The starting design is a 125-residue nanobody that sits against the S4 RNA-binding domain of aq_1758, an uncharacterized RNA pseudouridine synthase from Aquifex aeolicus, mainly through its CDR3 loop.

Target sequence: ERLDKFLARAYPDFSRSYIKKLVKEGLVYVNGEEVRKPSRKLREGERVILHVPEPEPLDVKPENIPINIIYEDE

Starting design: QVQLVESGGGLVQAGGSLRLSCAASGSFFGFPAMGWYRQAPGKQRELVAAITSGGRADYADSVKGRFTISRGNAKNTVYLQMNSLSVEDTAVYYCAASSELVARGDNFYYRMDYWGQGTQVTVSS

A model of the two together, with the target as the first chain:
């Protein structure tokens, strides 16, 4: 079954476009590996993690610093 | 480090109501699923109800129509409203949270990786 259909069944309140956005943003893992293809087919027994941003989960002070600069090995 | 803290258990007369609460801490992402399991003496632990962060709720057949699971926004909190309680509902109730859903055919099951200490619910006749 496609990853996006699986997620739509588990999260019926999320729109199809929101689900695809979460997948393409790298918030979904299958068997511990990040998956950015909504069409990725799931097999029996695969473990799916979806990280959902909370409405107010963080100290919401958006940083203007690109995250990749902060975390890259320079 | 994830910690789950239950509250709201206790002694209640048959026909009565009780509301359980569980708060999870130690995760910077919301859990994909949270739920309640129960274990009566001499029995295996069984699912009572589970809810995903996206609005899917699943119930054991024995509690449908009497129990309602709901999820607090923004706080990793889950509630179980238990109405029309009977002696058969007497058990230790455990809050559980899942980091993962496991694909099973055209469905999934919950892999509950985190568990609370449990809260006793006793229904007297």
């Amino acid at each position: 079954e496609r990853l996006d259909k699986f997620l739509a069944r588990a999260y019926p309140d999320f729109s199809r476009s929101y689900i695809k956005k979460l997948v393409k943003e790298g918030l979904v893992y299958v068997n511990g590996e990040e998956v950015r293809k909504p069409s990725r087919k799931l097999r029996e027994g695969e473990r799916v993690i979806l990280h959902v941003p909370e409405p107010e989960p963080l100290d919401v002070k958006p940083e203007n610093i690109p995250i990749n600069i902060i975390y890259e090995d320079e | 480090q994830v910690q789950l803290v239950e509250s709201g258990g206790g002694l209640v007369q048959a026909g009565g109501s009780l509301r359980l609460s569980c708060a999870a801490s130690g995760s910077f992402f919301g859990f994909p699923a949270m739920g309640w399991y129960r274990q009566a003496p001499g029995k295996q632990r069984e699912l009572v109800a589970a809810i995903t962060s996206g609005g899917r709720a699943d119930y054991a057949d024995s509690v449908k129509g009497r129990f309602t699971i709901s999820r607090g926004n923004a706080k990793n909190t889950v509630y179980l409203q238990m109405n029309s309680l009977s002696v058969e509902d007497t058990a230790v109730y455990y809050c559980a949270a899942s980091s993962e859903l496991v694909a099973r055919g055209d469905n999934f099951y919950y892999r509950m990786d985190y568990w609370g200490q449990g809260t006793q619910v006793t229904v007297s006749s």

Every structure and verdict here comes from calculation, and no affinity has been measured. Numbering runs sequentially along each chain, without an antibody scheme.

In CDR3, the backbone of Leu101 hydrogen bonds to that of target Val48, and the backbone of Ala103 pairs with target Gly45 and Glu46. Binder Leu101 and Phe108 cover a hydrophobic patch of target Phe6, Ala10 and Tyr11. Binder Glu100 forms a salt bridge with target Arg47, which also neighbors binder Arg111. CDR2 lies along target Ala10 to Asp13, and CDR1 reaches target His51. Each step modifies the working design, the best one so far.

The first step is Phe29Gly in CDR1, and predicted binding is about the same. The ring that rested on target His51 is gone, and glycine finds no lasting partner. The pose shifts and binder Lys75 meets target Glu54, which may offset the loss. The starting sequence remains the working design.

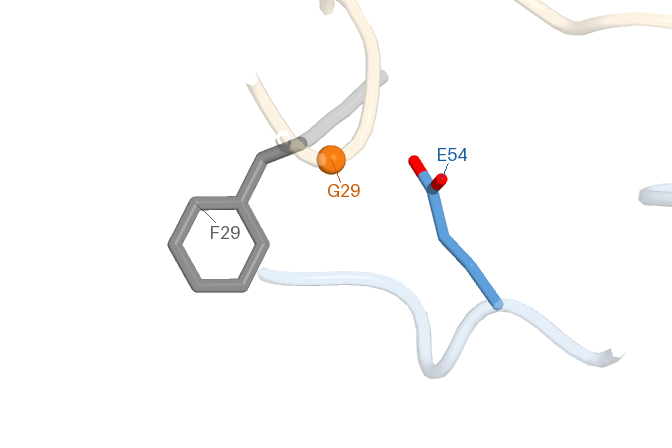
Phe29Gly with target Glu54, the old binder laid onto the new pose, showing the old side chain in gray, the new in orange and the target in blue. Throughout, dashed lines are the polar contacts of just the one model drawn; the discussion ignores those that don't recur across predictions.

Ala103Tyr, in CDR3, scores above the working design and is carried forward. Alanine packed only against target Leu42. Tyrosine keeps that contact and the backbone pairing, spreads across target Glu1, Phe6, Arg43 and Glu44, and hydrogen bonds to the side chain and backbone of Glu1. As the pose adjusts, binder Gly105 switches its backbone hydrogen bond from target Glu44 to Arg9. The ring probably fills space that a methyl group left open, with a hydroxyl suited to the polar rim.

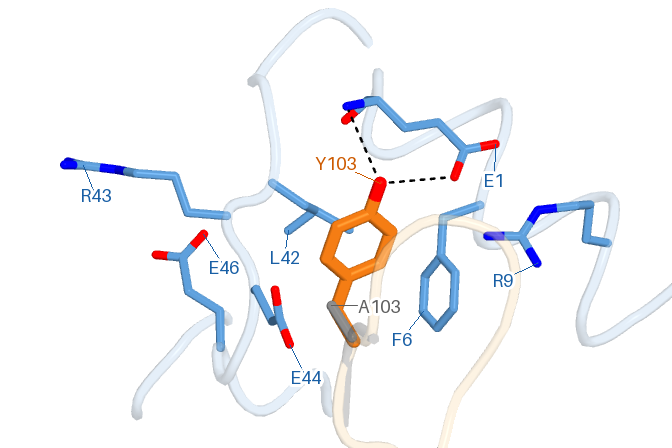
Ala103Tyr among target Glu1, Phe6, Arg9, Leu42, Arg43, Glu44 and Glu46.

Next door, Arg104Leu scores level with the working design and is not kept. Arginine formed a salt bridge with target Glu44, whereas leucine only grazes Glu44 and Gly45. The bridge seems to contribute little, as is common for charge pairs that compete with water.

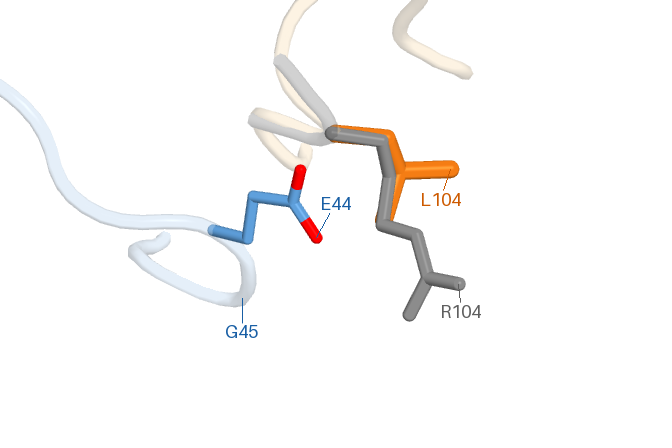
Arg104Leu beside target Glu44 and Gly45.

With Tyr103Asp, predicted binding is weaker, so tyrosine stays. Aspartate preserves the backbone pairing and still touches target Phe6, but gives up the hydrogen bonds to target Glu1 and the packing along Leu42 to Glu44. It also puts a negative charge near Glu1. Lost coverage and repulsion are both plausible causes.

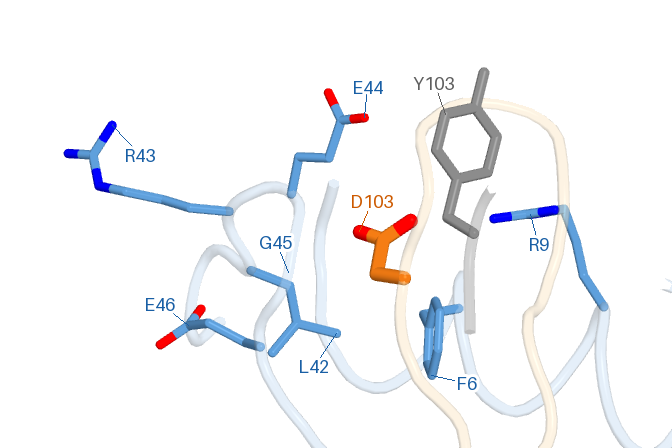
Tyr103Asp with target Phe6, Arg9 and Leu42 through Glu46, the old binder laid onto the new pose.

Asp106Leu, further along CDR3, is disfavored by the calculation and dropped. Both residues hydrogen bond to target Arg9 through the binder backbone, so the contacts do not explain the result, although the pose moves. Aspartate may offer a longer-range attraction to the arginine or help shape the loop.

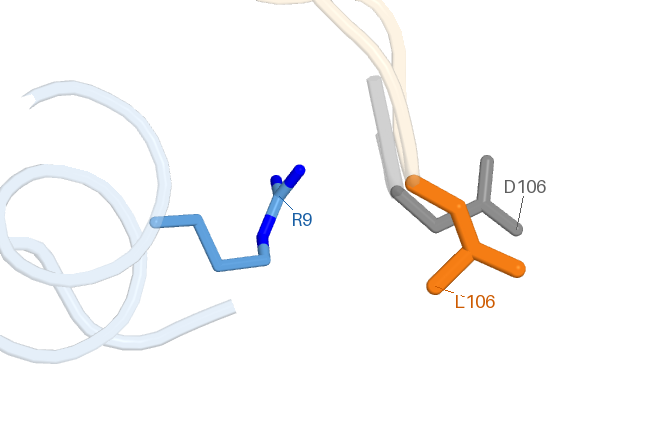
Asp106Leu near target Arg9, with the old binder superposed on the new pose.

Gly54Ala in CDR2 and Val102Ile in CDR3 come together, and predicted binding is stronger. Position 54 loses its backbone hydrogen bond to target Asp13 and now only skims Pro12, Asp13 and Val60. Isoleucine lies against target Gly45, as valine did. Elsewhere, CDR2 engages the target's C-terminal stretch: binder Thr52 meets target Ile67, while binder Arg56 and Ala57 meet target Ile65. Neither replacement can be credited alone, and both enter the working design.

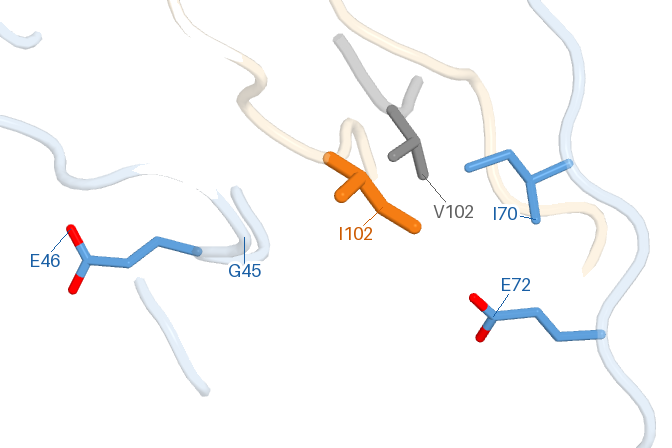
Val102Ile with target Gly45, Glu46, Ile70 and Glu72, the old binder laid onto the new pose.

The pair Ser53Pro in CDR2 and Arg104Gln in CDR3 scores below the working design and is set aside. Proline presses on target Tyr11, which serine hardly reached, while glutamine loses the salt bridge to target Glu44. Since leucine lost that bridge without clear cost, suspicion falls on proline, which restricts the backbone and lacks an amide hydrogen. This step does not separate the two, however.

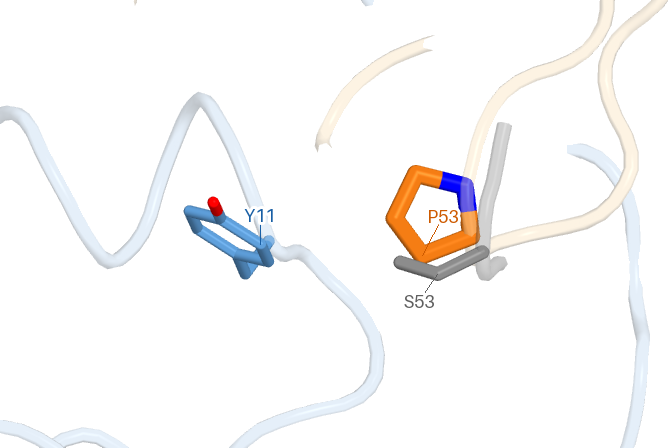
Ser53Pro beside target Tyr11.

Tyr103Glu is strongly disfavored by the calculation and is discarded. The variant cannot be placed reliably on the target, so its contacts are unknown. As with aspartate, a likely problem is exchanging a broad ring for a negative charge in a site bordered by target Glu1, Glu44 and Glu46.

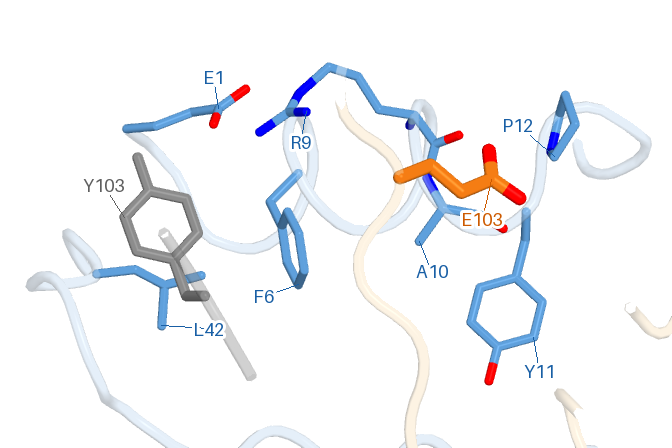
Tyr103Glu laid onto the earlier design's pose, with target Glu1, Phe6, Arg9 through Pro12, and Leu42.

Arg111Glu reverses a charge in CDR3, and the calculation favors it, making this the working design. Arginine formed a salt bridge with target Glu72 but sat close to the like charge of target Arg47. Glutamate bridges to Arg47 instead, probably turning repulsion into attraction. The pose shifts, releasing contacts with target Ile67 and Tyr71 and drawing in CDR1. Binder Phe29 now rests on target Ile49, and the backbone of binder Gly30 hydrogen bonds to target Tyr11 and Leu50, which may also contribute.

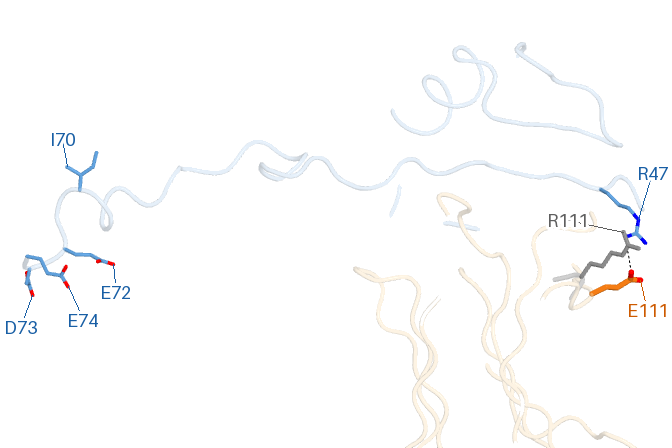
Arg111Glu with target Arg47, Ile70, Glu72, Asp73 and Glu74.

Ser99Thr and Asn107Asp, both in CDR3, together leave predicted binding essentially unchanged, and neither is retained. Position 99 stays at the fringe of target Val48 and Ile49, now also brushing Tyr11 and Leu50, and position 107 remains marginal to target Phe6 and Arg9. In the shifted pose, binder Phe29 trades target Ile49 and His51 for Tyr11, Phe14 and Val52, apparently an even exchange.

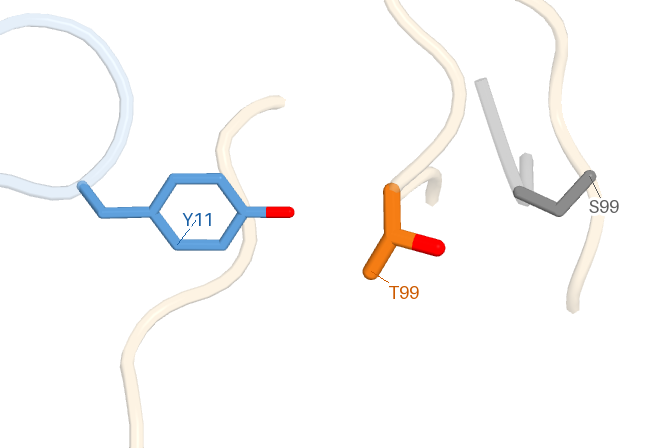
Ser99Thr with target Tyr11.

Tyr103Val scores far below the working design, which keeps its tyrosine. Valine retains only the contact with target Phe6, losing even the backbone pairing with target Gly45 and Glu46, and the pose changes. Since valine is neutral, charge cannot explain every loss at this position. Its short, beta-branched side chain probably cannot span the site and may disturb the backbone alignment.

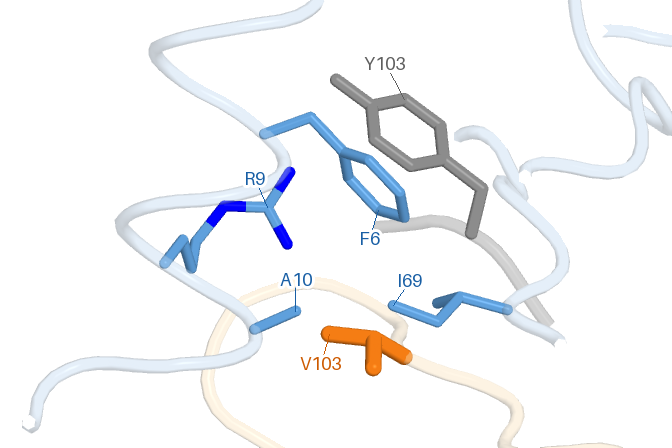
Tyr103Val with target Phe6, Arg9, Ala10 and Ile69, the old binder superposed on the new pose.

For Ser99Trp, near the base of CDR3, predicted binding is weaker, and serine stays. Tryptophan packs against target Ile49, which serine scarcely touched, so the contacts alone give no reason for the decline. The bulky ring may be hard to accommodate so near the paired backbones.

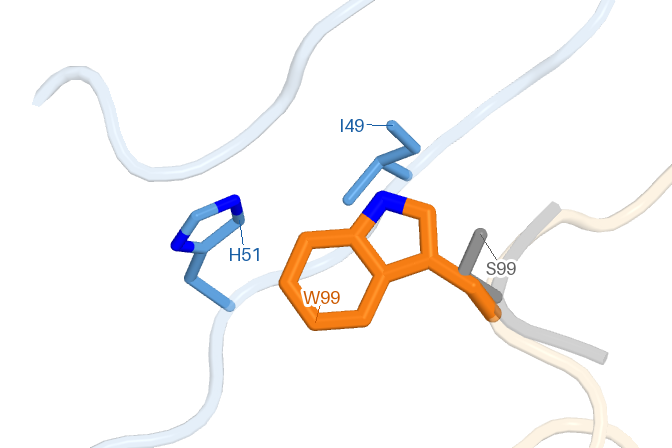
Ser99Trp beside target Ile49 and His51.

Gly30Ala in CDR1 is neither favored nor disfavored, and the working design keeps glycine. Alanine maintains the backbone hydrogen bonds to target Tyr11 and Leu50 and adds packing against both. There appears to be room for a methyl group, but filling it brings no clear computed benefit.

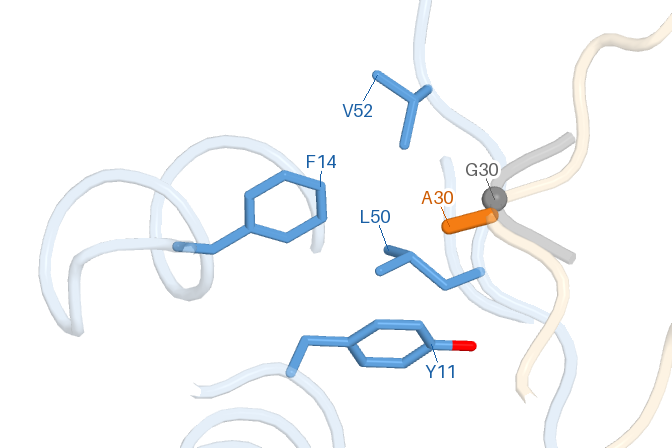
Gly30Ala among target Tyr11, Phe14, Leu50 and Val52.

Ser99Thr, now on its own, scores about the same as the working design and is not adopted. Like serine, threonine makes only glancing contact with target Val48 and Ile49. Taken with the tryptophan result, this suggests that the position tolerates a small increase in size better than a large one.

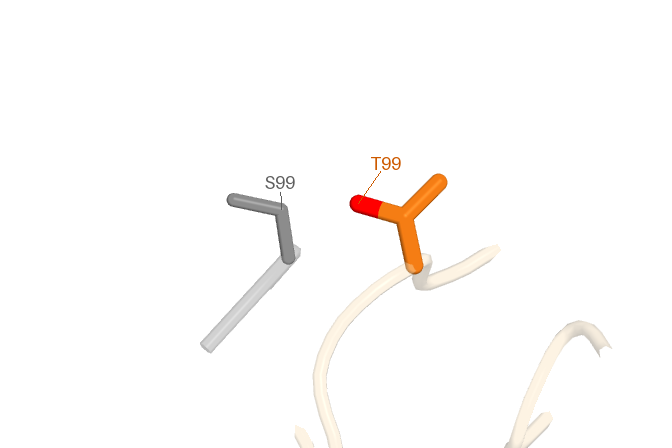
Ser99Thr, with no target residue near enough to draw.

Ala54Ile in CDR2 is combined with Glu111Trp in CDR3, and predicted binding is much weaker. Neither is kept. Alanine, whose backbone by now hydrogen bonds to target Ala10, gives way to an isoleucine resting on target Pro12. Tryptophan lies against target Ile70 and cannot replace the salt bridge to Arg47. The binder shifts back toward the target's C-terminal stretch, and binder Gly30 loses its hydrogen bonds. Losing the glutamate is a plausible cause, given its earlier benefit, but the isoleucine may share the blame.

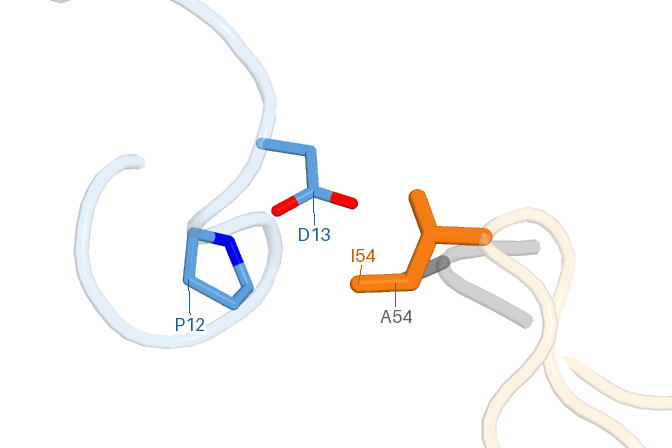
Ala54Ile with target Pro12 and Asp13, the old binder laid onto the new pose.

Phe29Leu in CDR1 makes no appreciable difference to predicted binding, so phenylalanine remains. Leucine keeps the contact with target His51 and loses the one with Ile49. Along with the earlier glycine result, this suggests that the interface depends little on this ring.

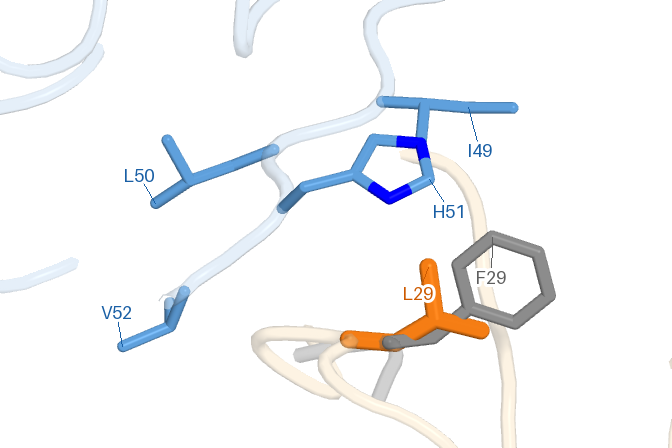
Phe29Leu alongside target Ile49, Leu50, His51 and Val52.

Ser27Met, also in CDR1, scores on a par with the working design and is left out. Serine just reached target Glu54, and methionine makes no persistent contact. The position probably lies too far toward the edge for a longer hydrophobic side chain to find a partner.

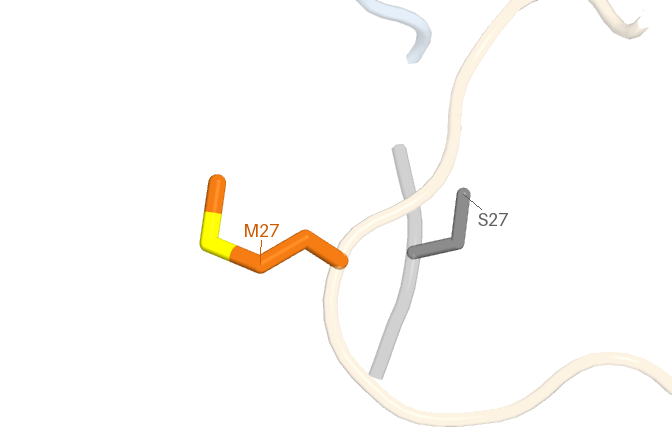
Ser27Met, with the old binder laid onto the new pose and no target residue close enough to draw.

Phe108Met in CDR3 is disfavored by the calculation, and phenylalanine stays. Methionine still touches target Phe6 and Ala10 and adds Arg9, but the pose shifts. Binder Phe29 leaves target Ile49 and His51, and binder Gly30 loses its backbone pairing with target Leu50. The rigid ring may hold the binder in an orientation that a flexible side chain supports less well.

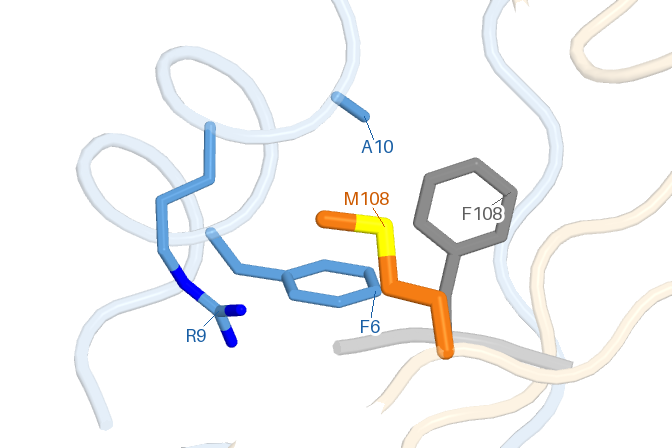
Phe108Met against target Phe6, Arg9 and Ala10.

The best design overall carries Gly54Ala, Val102Ile, Ala103Tyr and Arg111Glu. It scores far above the start, and its interface is predicted with confidence.

Final design: QVQLVESGGGLVQAGGSLRLSCAASGSFFGFPAMGWYRQAPGKQRELVAAITSAGRADYADSVKGRFTISRGNAKNTVYLQMNSLSVEDTAVYYCAASSELIYRGDNFYYEMDYWGQGTQVTVSS

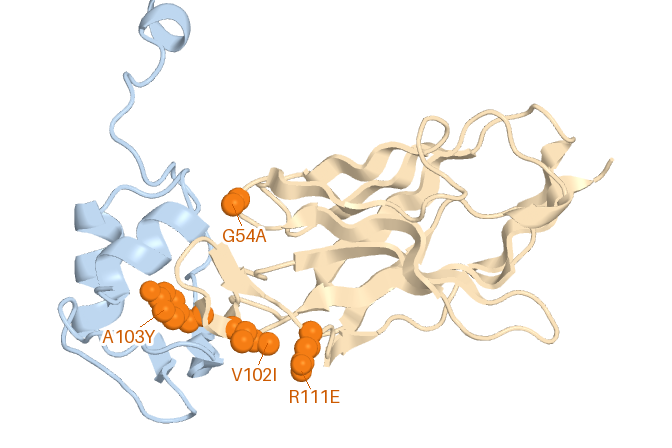
The whole final complex, with the target pale blue, the binder pale orange and the side chains that differ from the start as orange spheres.

Against this target, the predictions favor a CDR3 whose backbone pairs with target Gly45, Glu46 and Val48 while its side chains cover the neighboring hydrophobic patch. The clearest preference is for tyrosine at binder position 103, with its ring against target Phe6 and Leu42 and its hydroxyl available to Glu1. Phenylalanine is preferred to methionine at binder position 108. Binder Leu101 covers the same patch, though no alternative is tested. Target Arg47 is best met by negative charge, supplied by binder Glu100 and Glu111, and aspartate is favored over leucine at binder position 106, near target Arg9.

The other loops add hydrogen bonds, from CDR1 to target Tyr11, Leu50 and Val52, and from CDR2 to target Ala10. Binder Ala54 and Ile102 are supported only as a pair, and the single replacements tried at binder positions 27, 29, 30 and 104 matter little. The calculations argue against an acidic residue or valine at binder position 103, tryptophan at 99, and a positive charge facing target Arg47. They also disfavor the combinations of Ser53Pro with Arg104Gln and of Ala54Ile with Glu111Trp.